The target is a putative Fis-like DNA-binding protein from Pseudomonadota, possibly shown here as a single domain. Proteins of the Fis family are small, helical and bind DNA. Its sequence is: MSECSASPDSTLNGDVKQALLRYFDSLEGQDPINLYNMFLGEVERPLLEFVMAHTRGNQSHAAAILGLNRATLRKKLKLYQLL

The binder is a minibinder of 94 residues, a small protein built from helices. The starting design, which serves as the first reference, is: DGGEEEEELSEEEAAEAAAIADELAEEAESAEDFAAKLKELRKDPKYTFRQKLKIFSYFMTYMLLKQLERGDEEGVEEIFAYGLIFFLDLLASQ

Here is the predicted structure of the unmutated complex.
Amino acid sequence: MSECSASPDSTLNGDVKQALLRYFDSLEGQDPINLYNMFLGEVERPLLEFVMAHTRGNQSHAAAILGLNRATLRKKLKLYQLL
Amino acid sequence: DGGEEEEELSEEEAAEAAAIADELAEEAESAEDFAAKLKELRKDPKYTFRQKLKIFSYFMTYMLLKQLERGDEEGVEEIFAYGLIFFLDLLASQ
Repeated sequence: MSECSASPDSTLNGDVKQALLRYFDSLEGQDPINLYNMFLGEVERPLLEFVMAHTRGNQSHAAAILGLNRATLRKKLKLYQLL
Repeated sequence: DGGEEEEELSEEEAAEAAAIADELAEEAESAEDFAAKLKELRKDPKYTFRQKLKIFSYFMTYMLLKQLERGDEEGVEEIFAYGLIFFLDLLASQ
């Protein structure tokens, strides 16, 4: 019996994989540089900015919202010069 | 003068992007809404690559915040996946 899902090649995980393939293809055989940090930096900086503003600087509250421990949050805030 | 290296968008453009993203996040209720609005953003000729990226950055951030406040880990994962797809496709199209 086949275990095919309703959309065997169009799951969200599969869609991410296809997007990665398209992007690497666009690099014409070169490897990307800092892909992880490039993506995270575009999201993480404004995320931290917003949550810190929302909590009016309360790091414990911000950490709870973000699902991070406070030490990890503080490290990230220093990384982005938001302290 | 913090942006003299021709960094990207002006401070005014970044603030505009954040405002647009805030409106998008107010309208989007689910990860699927997020993905749909990202598809529209990607194709919108009104915005440059840099503007789309900045709008995306704030929009994704606001959506992640919604799911994190709800404690919805699956929603967070879905937002992240859709955002990554948009990001990769935007990069690949440039």

Structures and outcomes alike in these notes come out of computer models; nothing here has been measured at the bench.

The site lies on the target's helices. One stretch runs from Leu12 to Ser26, another from Leu35 to His54, and Ile65 and Leu66 sit at the edge. Most of this surface is greasy: Leu12, Val16, Leu20, Phe39, Val43, Leu47 and Phe50 are typical. A few charged residues border it, notably Asp15, Arg22 and Glu42.

The binder meets this surface with its helices 3 and 4. In the starting model, helix 3 lies along the Phe39 to Phe50 stretch, where Ser57 hydrogen-bonds to Glu42 and Tyr62 rests against Phe50. Helix 4 reaches across to the first stretch. There Ile85 sits against Asp15, Val16 and Ala19, Leu88 covers Ala19, Leu20 and Tyr23, and Asp89 pairs with Arg22 in a salt bridge.

In each round, one or more mutations are made to the current reference, and the result is compared with that reference.

## Round 1: positions 57 and 82

By the model's reckoning, the variant with serine 57 to methionine and tyrosine 82 to glutamate is a weaker binder than the reference. In the reference, Ser57 on helix 3 hydrogen-bonds to Glu42, both to its side chain and to its backbone, while Tyr82 on helix 4 lies against Leu12. The variant's model is too uncertain to show what replaces these contacts. A likely reason is a mismatch of polarity: methionine cannot make the serine's side-chain hydrogen bonds, and glutamate puts a charge beside a greasy leucine. The two effects cannot be separated. The reference is unchanged.

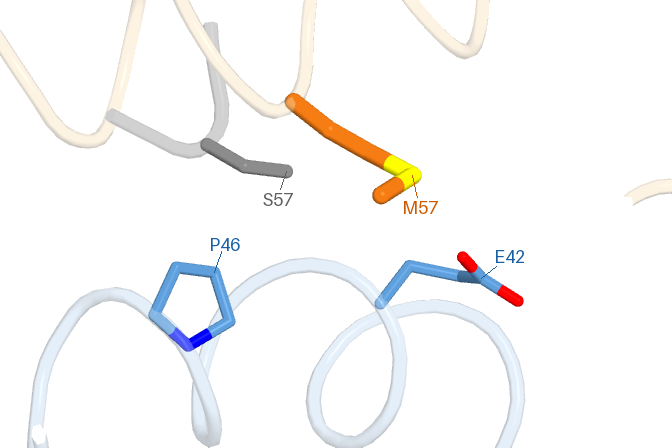
Close-up of serine 57 to methionine, with the old side chain in gray, the new one in orange and the target's Glu42 and Pro46 in blue. The close-ups each come from a single predicted structure, whose polar contacts are dashed; the description keeps to bonds found in a majority of the models.

## Round 2: positions 61 and 84

Threonine 61 to glycine together with leucine 84 to phenylalanine is likely beneficial for binding the target, relative to the reference. Thr61 on helix 3 starts with a hydrogen bond to the backbone of Val43 and contacts with Pro46 and Leu47; Gly61 keeps only a faint touch on Leu47 and Phe50. On helix 4, Leu84 meets Phe39 alone, whereas Phe84 reaches Val16, Leu20 and Phe39. Nearby, Tyr58 now meets Phe50, and Leu64 and Leu68 meet Leu47. The larger aromatic side chain plausibly suits this greasy patch, though the pair is only tested together. Both mutations are carried forward into the new reference.

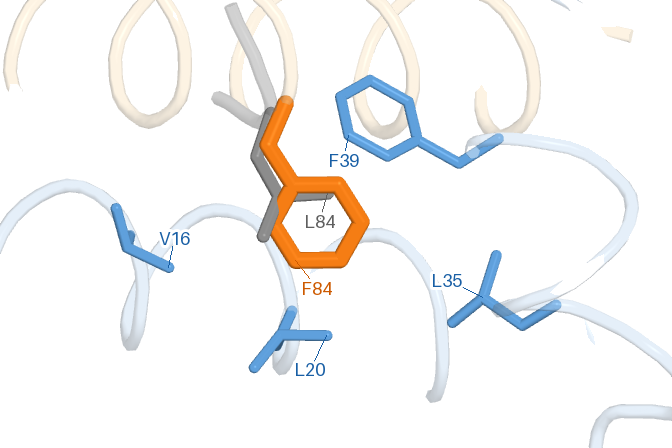
Close-up of leucine 84 to phenylalanine, with the target's Val16, Leu20, Leu35 and Phe39.

## Round 3: positions 80 and 81

Following phenylalanine 80 to asparagine and alanine 81 to glutamate, the target is predicted to be bound far worse than by the reference. Both positions are on helix 4. Phe80 rests on Phe39 and Val43, and Ala81 on Leu12. No trustworthy arrangement emerges for the variant, so its new contacts cannot be read. The probable problem is that a polar and a charged side chain now face greasy target residues. The reference stays as it was.

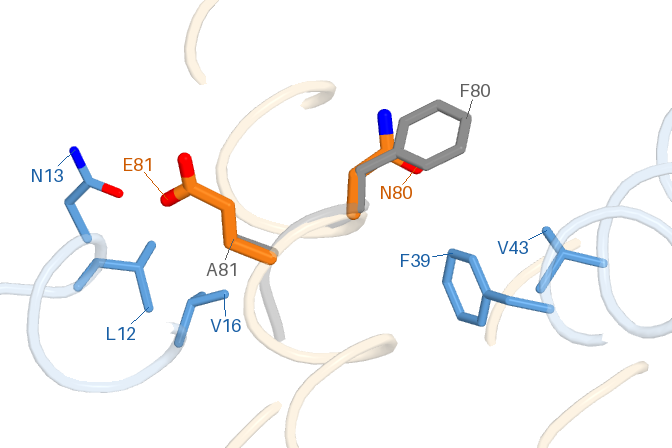
Close-up of alanine 81 to glutamate and phenylalanine 80 to asparagine, with the target's Leu12, Asn13, Val16, Phe39 and Val43.

## Round 4: positions 60, 64 and 87

What methionine 60 to lysine, leucine 64 to glutamine and phenylalanine 87 to leucine do together to predicted binding, relative to the reference, is reduce it by a large margin. On helix 3, Met60 touches Phe39 and Val43, and Leu64 touches Leu47. On helix 4, Phe87 covers Met38 and Phe39. The model of the variant is not firm enough to give replacements. The likeliest cause is the loss of greasy character at positions 60 and 64, but the share of each mutation is unknown. None is kept.

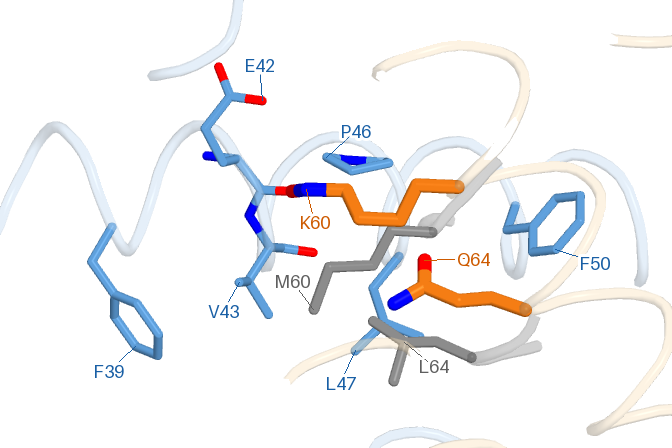
Close-up of methionine 60 to lysine and leucine 64 to glutamine, with the target's Phe39, Glu42, Val43, Pro46, Leu47 and Phe50.

## Round 5: positions 53 and 68

By the model's reckoning, the variant with leucine 53 to asparagine and leucine 68 to tyrosine is a much weaker binder than the reference. Both leucines are on helix 3: Leu53 lies against Glu42, and Leu68 against Leu47. The contacts of the new side chains cannot be read with confidence. Tyrosine is bulkier than leucine and carries a polar hydroxyl, which may not suit the space beside Leu47; how much asparagine contributes is unclear. The reference holds.

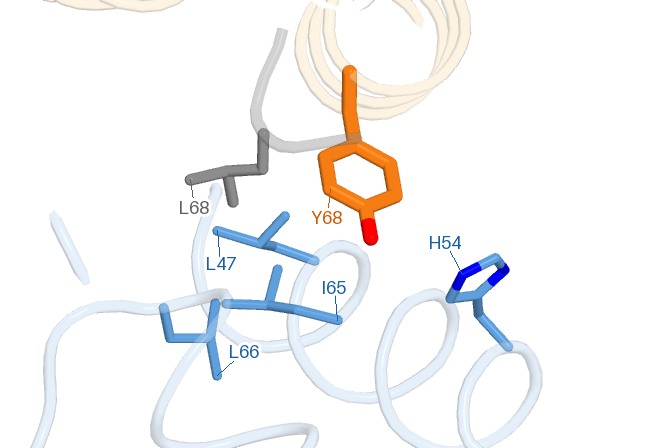
Close-up of leucine 68 to tyrosine, with the target's Leu47, His54, Ile65 and Leu66.

## Round 6: positions 87 and 89

Phenylalanine 87 to glutamine with aspartate 89 to proline is likely strongly detrimental to binding the target, relative to the reference. Phe87 covers Met38 and Phe39, and Asp89, also on helix 4, forms the salt bridge with Arg22. The variant yields no dependable pose. Proline has no charge to offer Arg22 and tends to disrupt helices, which probably hurts here, while glutamine is a polar stand-in for an aromatic ring. The mutations are not separated, and neither is carried forward.

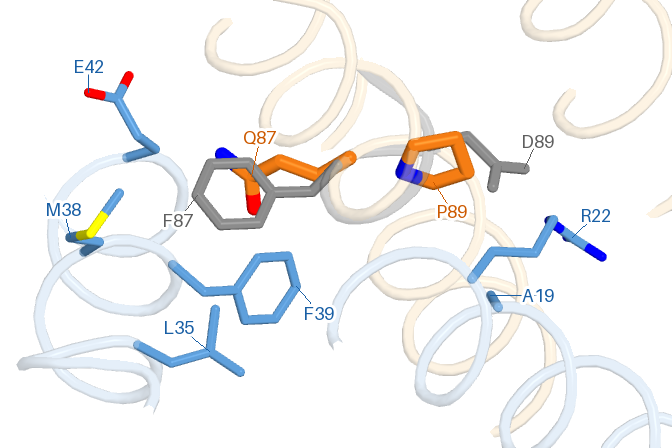
Close-up of phenylalanine 87 to glutamine and aspartate 89 to proline, the variant laid onto the earlier design's pose, with the target's Ala19, Arg22, Leu35, Met38, Phe39 and Glu42.

## Round 7: positions 84 and 85

Following phenylalanine 84 to isoleucine and isoleucine 85 to lysine, the target is expected to be bound far worse than by the reference. On helix 4, Phe84 spans Val16, Leu20 and Phe39, and its neighbor Ile85 meets Asp15, Val16 and Ala19. The variant's contacts are left undefined. Lysine could in principle attract Asp15, but it also brings a charge to Val16 and Ala19, and that may be the larger effect. Isoleucine at 84 is still greasy but not aromatic, and its own effect is untested. The reference remains.

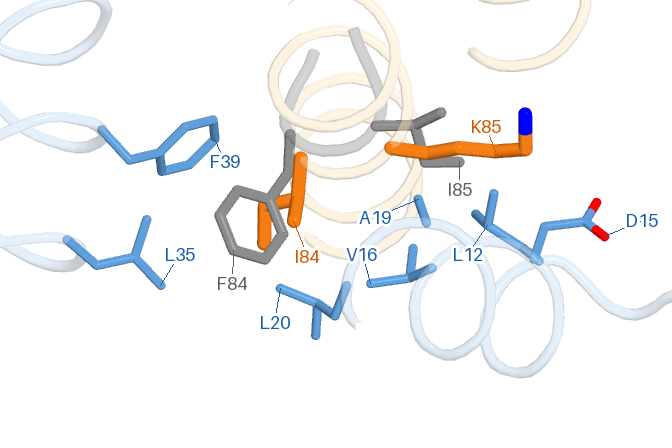
Close-up of isoleucine 85 to lysine and phenylalanine 84 to isoleucine, with the target's Leu12, Asp15, Val16, Ala19, Leu20, Leu35 and Phe39.

## Round 8: positions 56 and 89

What phenylalanine 56 to glutamate and aspartate 89 to glutamate do to predicted binding, relative to the reference, is reduce it greatly. Phe56 on helix 3 makes only slight contact with Phe39, while Asp89 holds its salt bridge with Arg22. What the new side chains do is not resolved. Glutamate at 89 keeps the negative charge, so the more natural suspect is the charge placed near Phe39 at position 56, although this pair does not prove it. Both mutations are dropped.

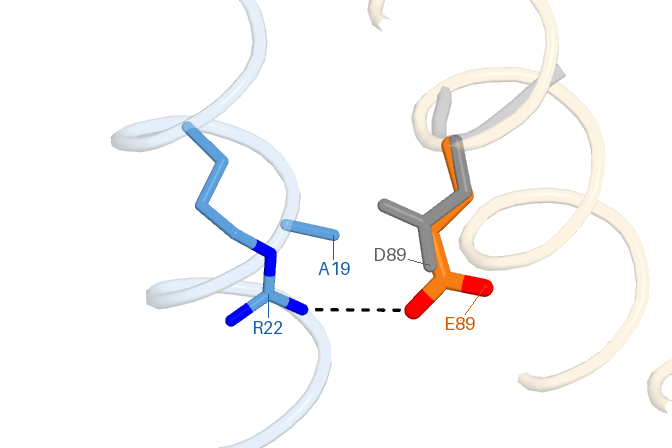
Close-up of aspartate 89 to glutamate, with the target's Ala19 and Arg22.

## Round 9: positions 57, 84 and 91

By the model's reckoning, the variant with serine 57 to glutamate, phenylalanine 84 to alanine and leucine 91 to arginine is a far weaker binder than the reference. Ser57 hydrogen-bonds to Glu42, Phe84 fills the patch of Val16, Leu20 and Phe39, and Leu91 on helix 4 sits against Tyr23 and Met38. The variant's pose is unreliable. Glutamate facing Glu42 probably brings like charges together; the smaller alanine and the charged arginine may add to the loss. The reference is unchanged.

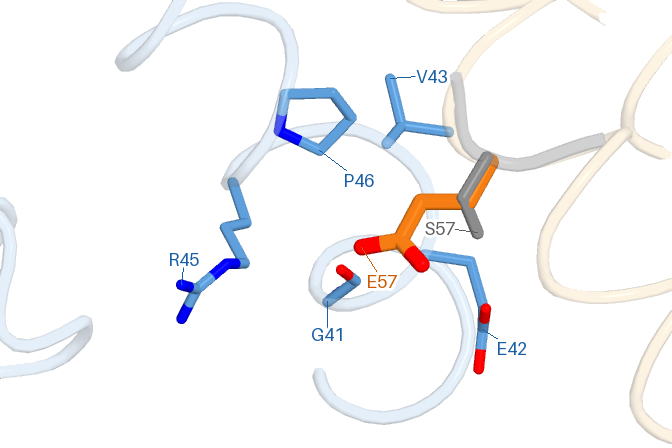
Close-up of serine 57 to glutamate, with the target's Gly41, Glu42, Val43, Arg45 and Pro46.

## Round 10: position 80

Phenylalanine 80 to leucine is likely neutral for binding the target, relative to the reference. Phe80 rests on Phe39 and Val43; Leu80 only grazes the same two residues. Met60 also loses Phe39, while Phe87 picks up Leu35. Leucine stays greasy, which may be enough at this position. With no predicted gain, the mutation is not adopted here.

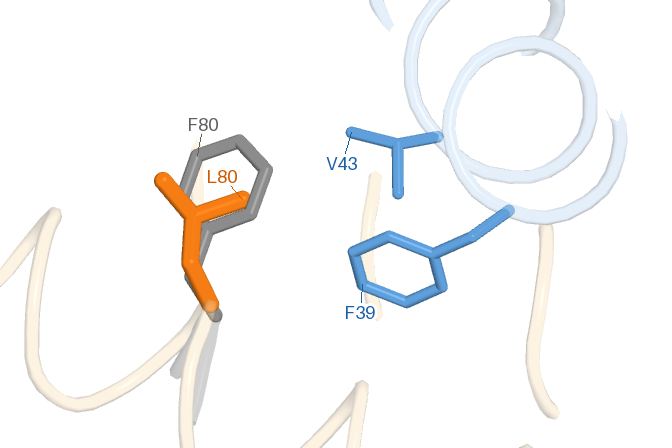
Close-up of phenylalanine 80 to leucine, with the target's Phe39 and Val43.

## Round 11: position 87

Following phenylalanine 87 to tyrosine, the target should, on the model's evidence, be bound about as well as by the reference. Tyr87 keeps Met38 and Phe39 and adds a contact with Glu42. The aromatic ring is retained, which plausibly explains why little changes. The reference keeps its phenylalanine.

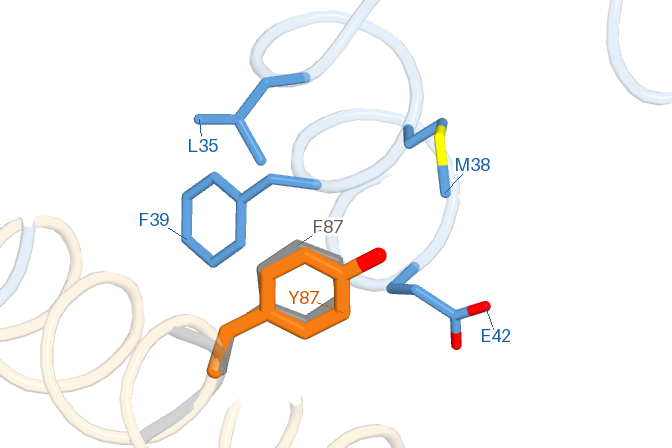
Close-up of phenylalanine 87 to tyrosine, with the target's Leu35, Met38, Phe39 and Glu42.

## Round 12: position 60

What methionine 60 to alanine does to predicted binding, relative to the reference, is improve it. Met60 touches Phe39 and Val43; Ala60 keeps Val43 only, and Phe87 gains Leu35. As this is a single mutation, the predicted gain belongs to it. The smaller side chain may simply fit better while remaining nonpolar. Ala60 joins the reference.

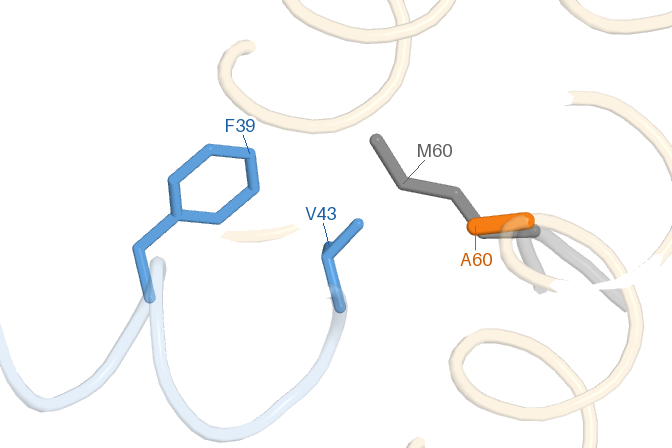
Close-up of methionine 60 to alanine, with the target's Phe39 and Val43.

## Round 13: positions 18 and 80

By the model's reckoning, the variant with alanine 18 to lysine and phenylalanine 80 to leucine is a stronger binder than the reference. Ala18, on helix 1, has no steady contact with the target, whereas Lys18 forms a salt bridge with Glu49 and lies against Phe50. Leu80 again only grazes Phe39 and Val43. The opposite charges of lysine and Glu49 offer a plausible reason, but the two mutations arrive together. Both are carried forward.

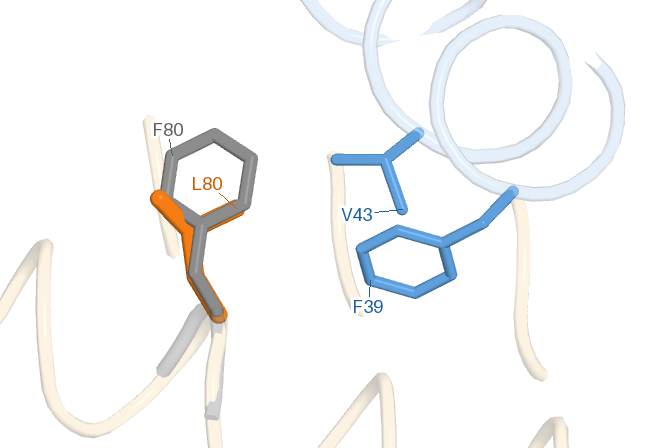
Close-up of phenylalanine 80 to leucine, with the target's Phe39 and Val43.

## Round 14: positions 58 and 61

Tyrosine 58 to arginine with glycine 61 to valine is likely highly detrimental to binding the target, relative to the reference. Both are on helix 3. Tyr58 sits against Phe50, but Arg58 finds no lasting partner. Val61 meets Pro46 and Leu47 more firmly than Gly61 does, and Leu65 gains Leu47. Against that, Lys18 loses both Glu49 and Phe50, and Leu64 loses Leu47. Swapping an aromatic for a charged side chain beside Phe50 is the probable weakness. The reference keeps Tyr58 and Gly61.

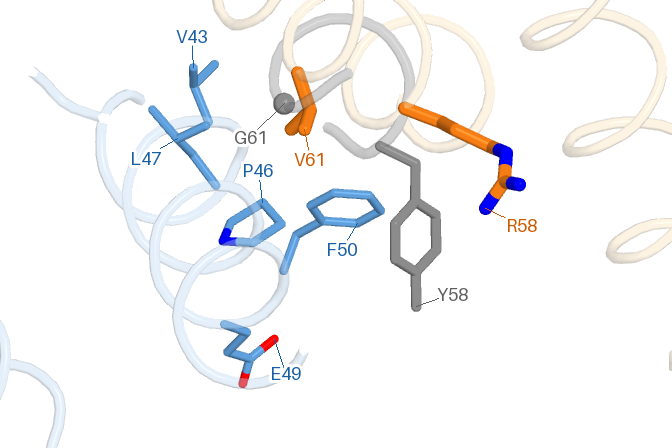
Close-up of glycine 61 to valine and tyrosine 58 to arginine, with the target's Val43, Pro46, Leu47, Glu49 and Phe50.

## Round 15: positions 6, 62 and 69

Following glutamate 6 to asparagine, tyrosine 62 to methionine and glutamate 69 to methionine, the target is predicted to be bound better than by the reference. Position 6, in a loop, has no steady contact before or after. On helix 3, Met62 stays against Phe50 as Tyr62 did. Glu69 hydrogen-bonds to His54 and lies against it; Met69 gives up the hydrogen bond but touches both His54 and Ile65. Lys18 loses its salt bridge with Glu49. Greasy methionine may suit Ile65 better than a charge does, though no single mutation can be credited. All three enter the reference.

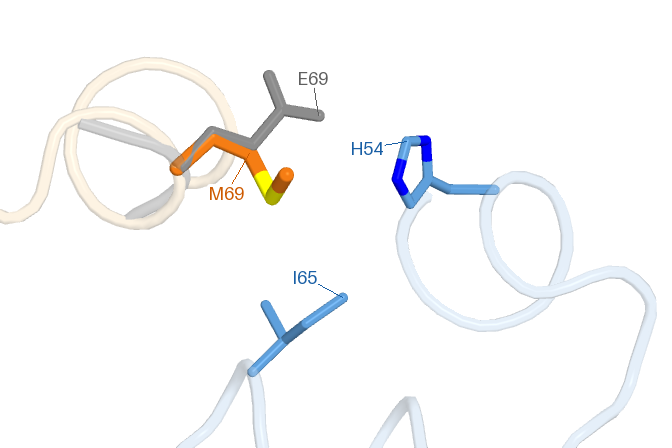
Close-up of glutamate 69 to methionine, with the target's His54 and Ile65.

## Round 16: positions 87 and 88

What phenylalanine 87 to arginine and leucine 88 to isoleucine do to predicted binding, relative to the reference, is reduce it severely. Arg87 still touches Met38 and Phe39 and gains a salt bridge with Glu42, but loses Leu35. Ile88 keeps Tyr23 and Leu35 but loses Ala19 and Leu20. The new salt bridge apparently does not make up for replacing an aromatic ring with a charge, with the change at 88 perhaps adding to the harm. Neither mutation is kept.

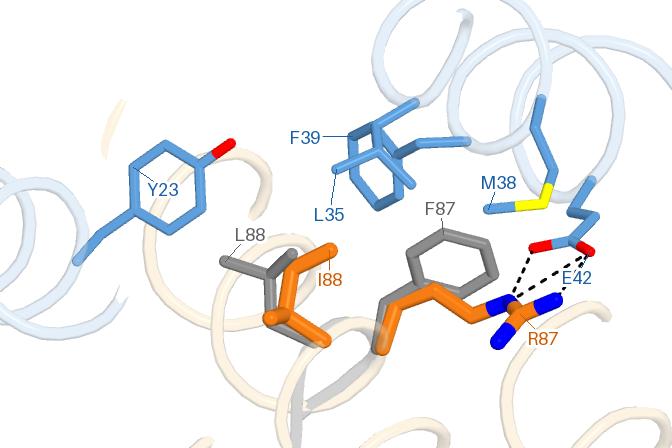
Close-up of leucine 88 to isoleucine and phenylalanine 87 to arginine, the old binder laid onto the new pose, with the target's Tyr23, Leu35, Met38, Phe39 and Glu42.

## Round 17: positions 65 and 78

By the model's reckoning, the variant with leucine 65 to phenylalanine and glutamate 78 to leucine is a weaker binder than the reference. On helix 3, Phe65 keeps Phe50 and adds Val51 and His54, and Leu64 gains Val43. On helix 4, Leu78 only skims Leu12, which Glu78 meets more fully. The contacts, more gained than lost, do not explain this result. The reference from round 15 therefore stands as the best design overall.

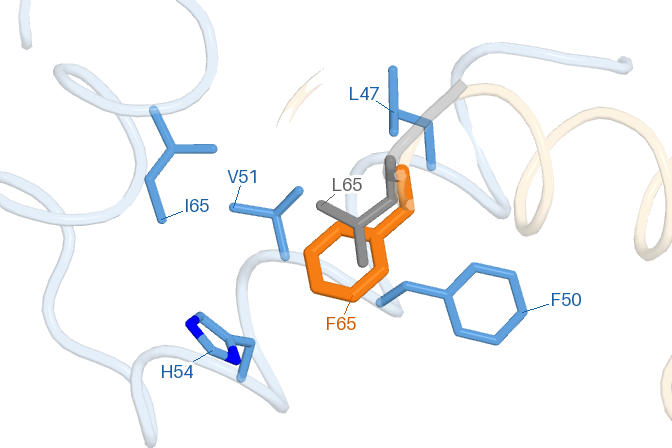
Close-up of leucine 65 to phenylalanine, with the target's Leu47, Phe50, Val51, His54 and Ile65.

That best design is predicted to bind far better than the starting one, with a confidently modelled interface. It carries Asn6, Lys18, Ala60, Gly61, Met62, Met69, Leu80 and Phe84, and its sequence is: DGGEENEELSEEEAAEAKAIADELAEEAESAEDFAAKLKELRKDPKYTFRQKLKIFSYFAGMMLLKQLMRGDEEGVEEILAYGFIFFLDLLASQ

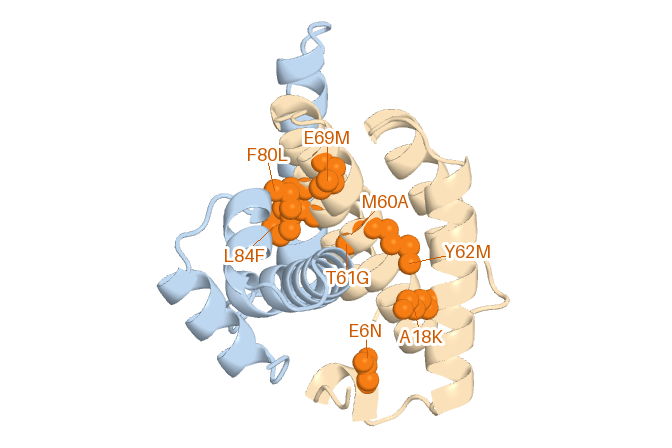
The whole final complex, with the target in pale blue, the binder in pale orange and the side chains that differ from the start as orange spheres.

## What this target wants from a binder

The predictions favor two helices that present a mostly greasy face. On helix 4, position 84 sits among Val16, Leu20 and Phe39, and phenylalanine is the best choice seen, though always tested alongside other changes. Position 87 favors an aromatic ring: phenylalanine and tyrosine are predicted to be equivalent, while leucine, glutamine and arginine appear only in failing combinations. Position 80 accepts phenylalanine or leucine. Ile85, Leu88 and Leu91 are best left greasy, and Asp89 is best kept opposite Arg22.

On helix 3, position 60 favors a small alanine, the clearest single lesson here. Ser57 suits Glu42; both methionine and glutamate there accompany losses. Tyr58, Leu64, Leu65 and Leu68 are worth keeping against Leu47 and Phe50, and methionine serves at 62 and 69. On helix 1, lysine at 18 looks helpful near Glu49 and Phe50, although its salt bridge does not persist in the final model.

The main thing to avoid is a charged or polar side chain facing Phe39, Val43, Leu47 or Phe50. A new salt bridge does not guarantee a predicted gain, and neither do extra contacts. Most of these mutations were made in groups, so only the verdicts on leucine at 80, tyrosine at 87 and alanine at 60 rest on single changes.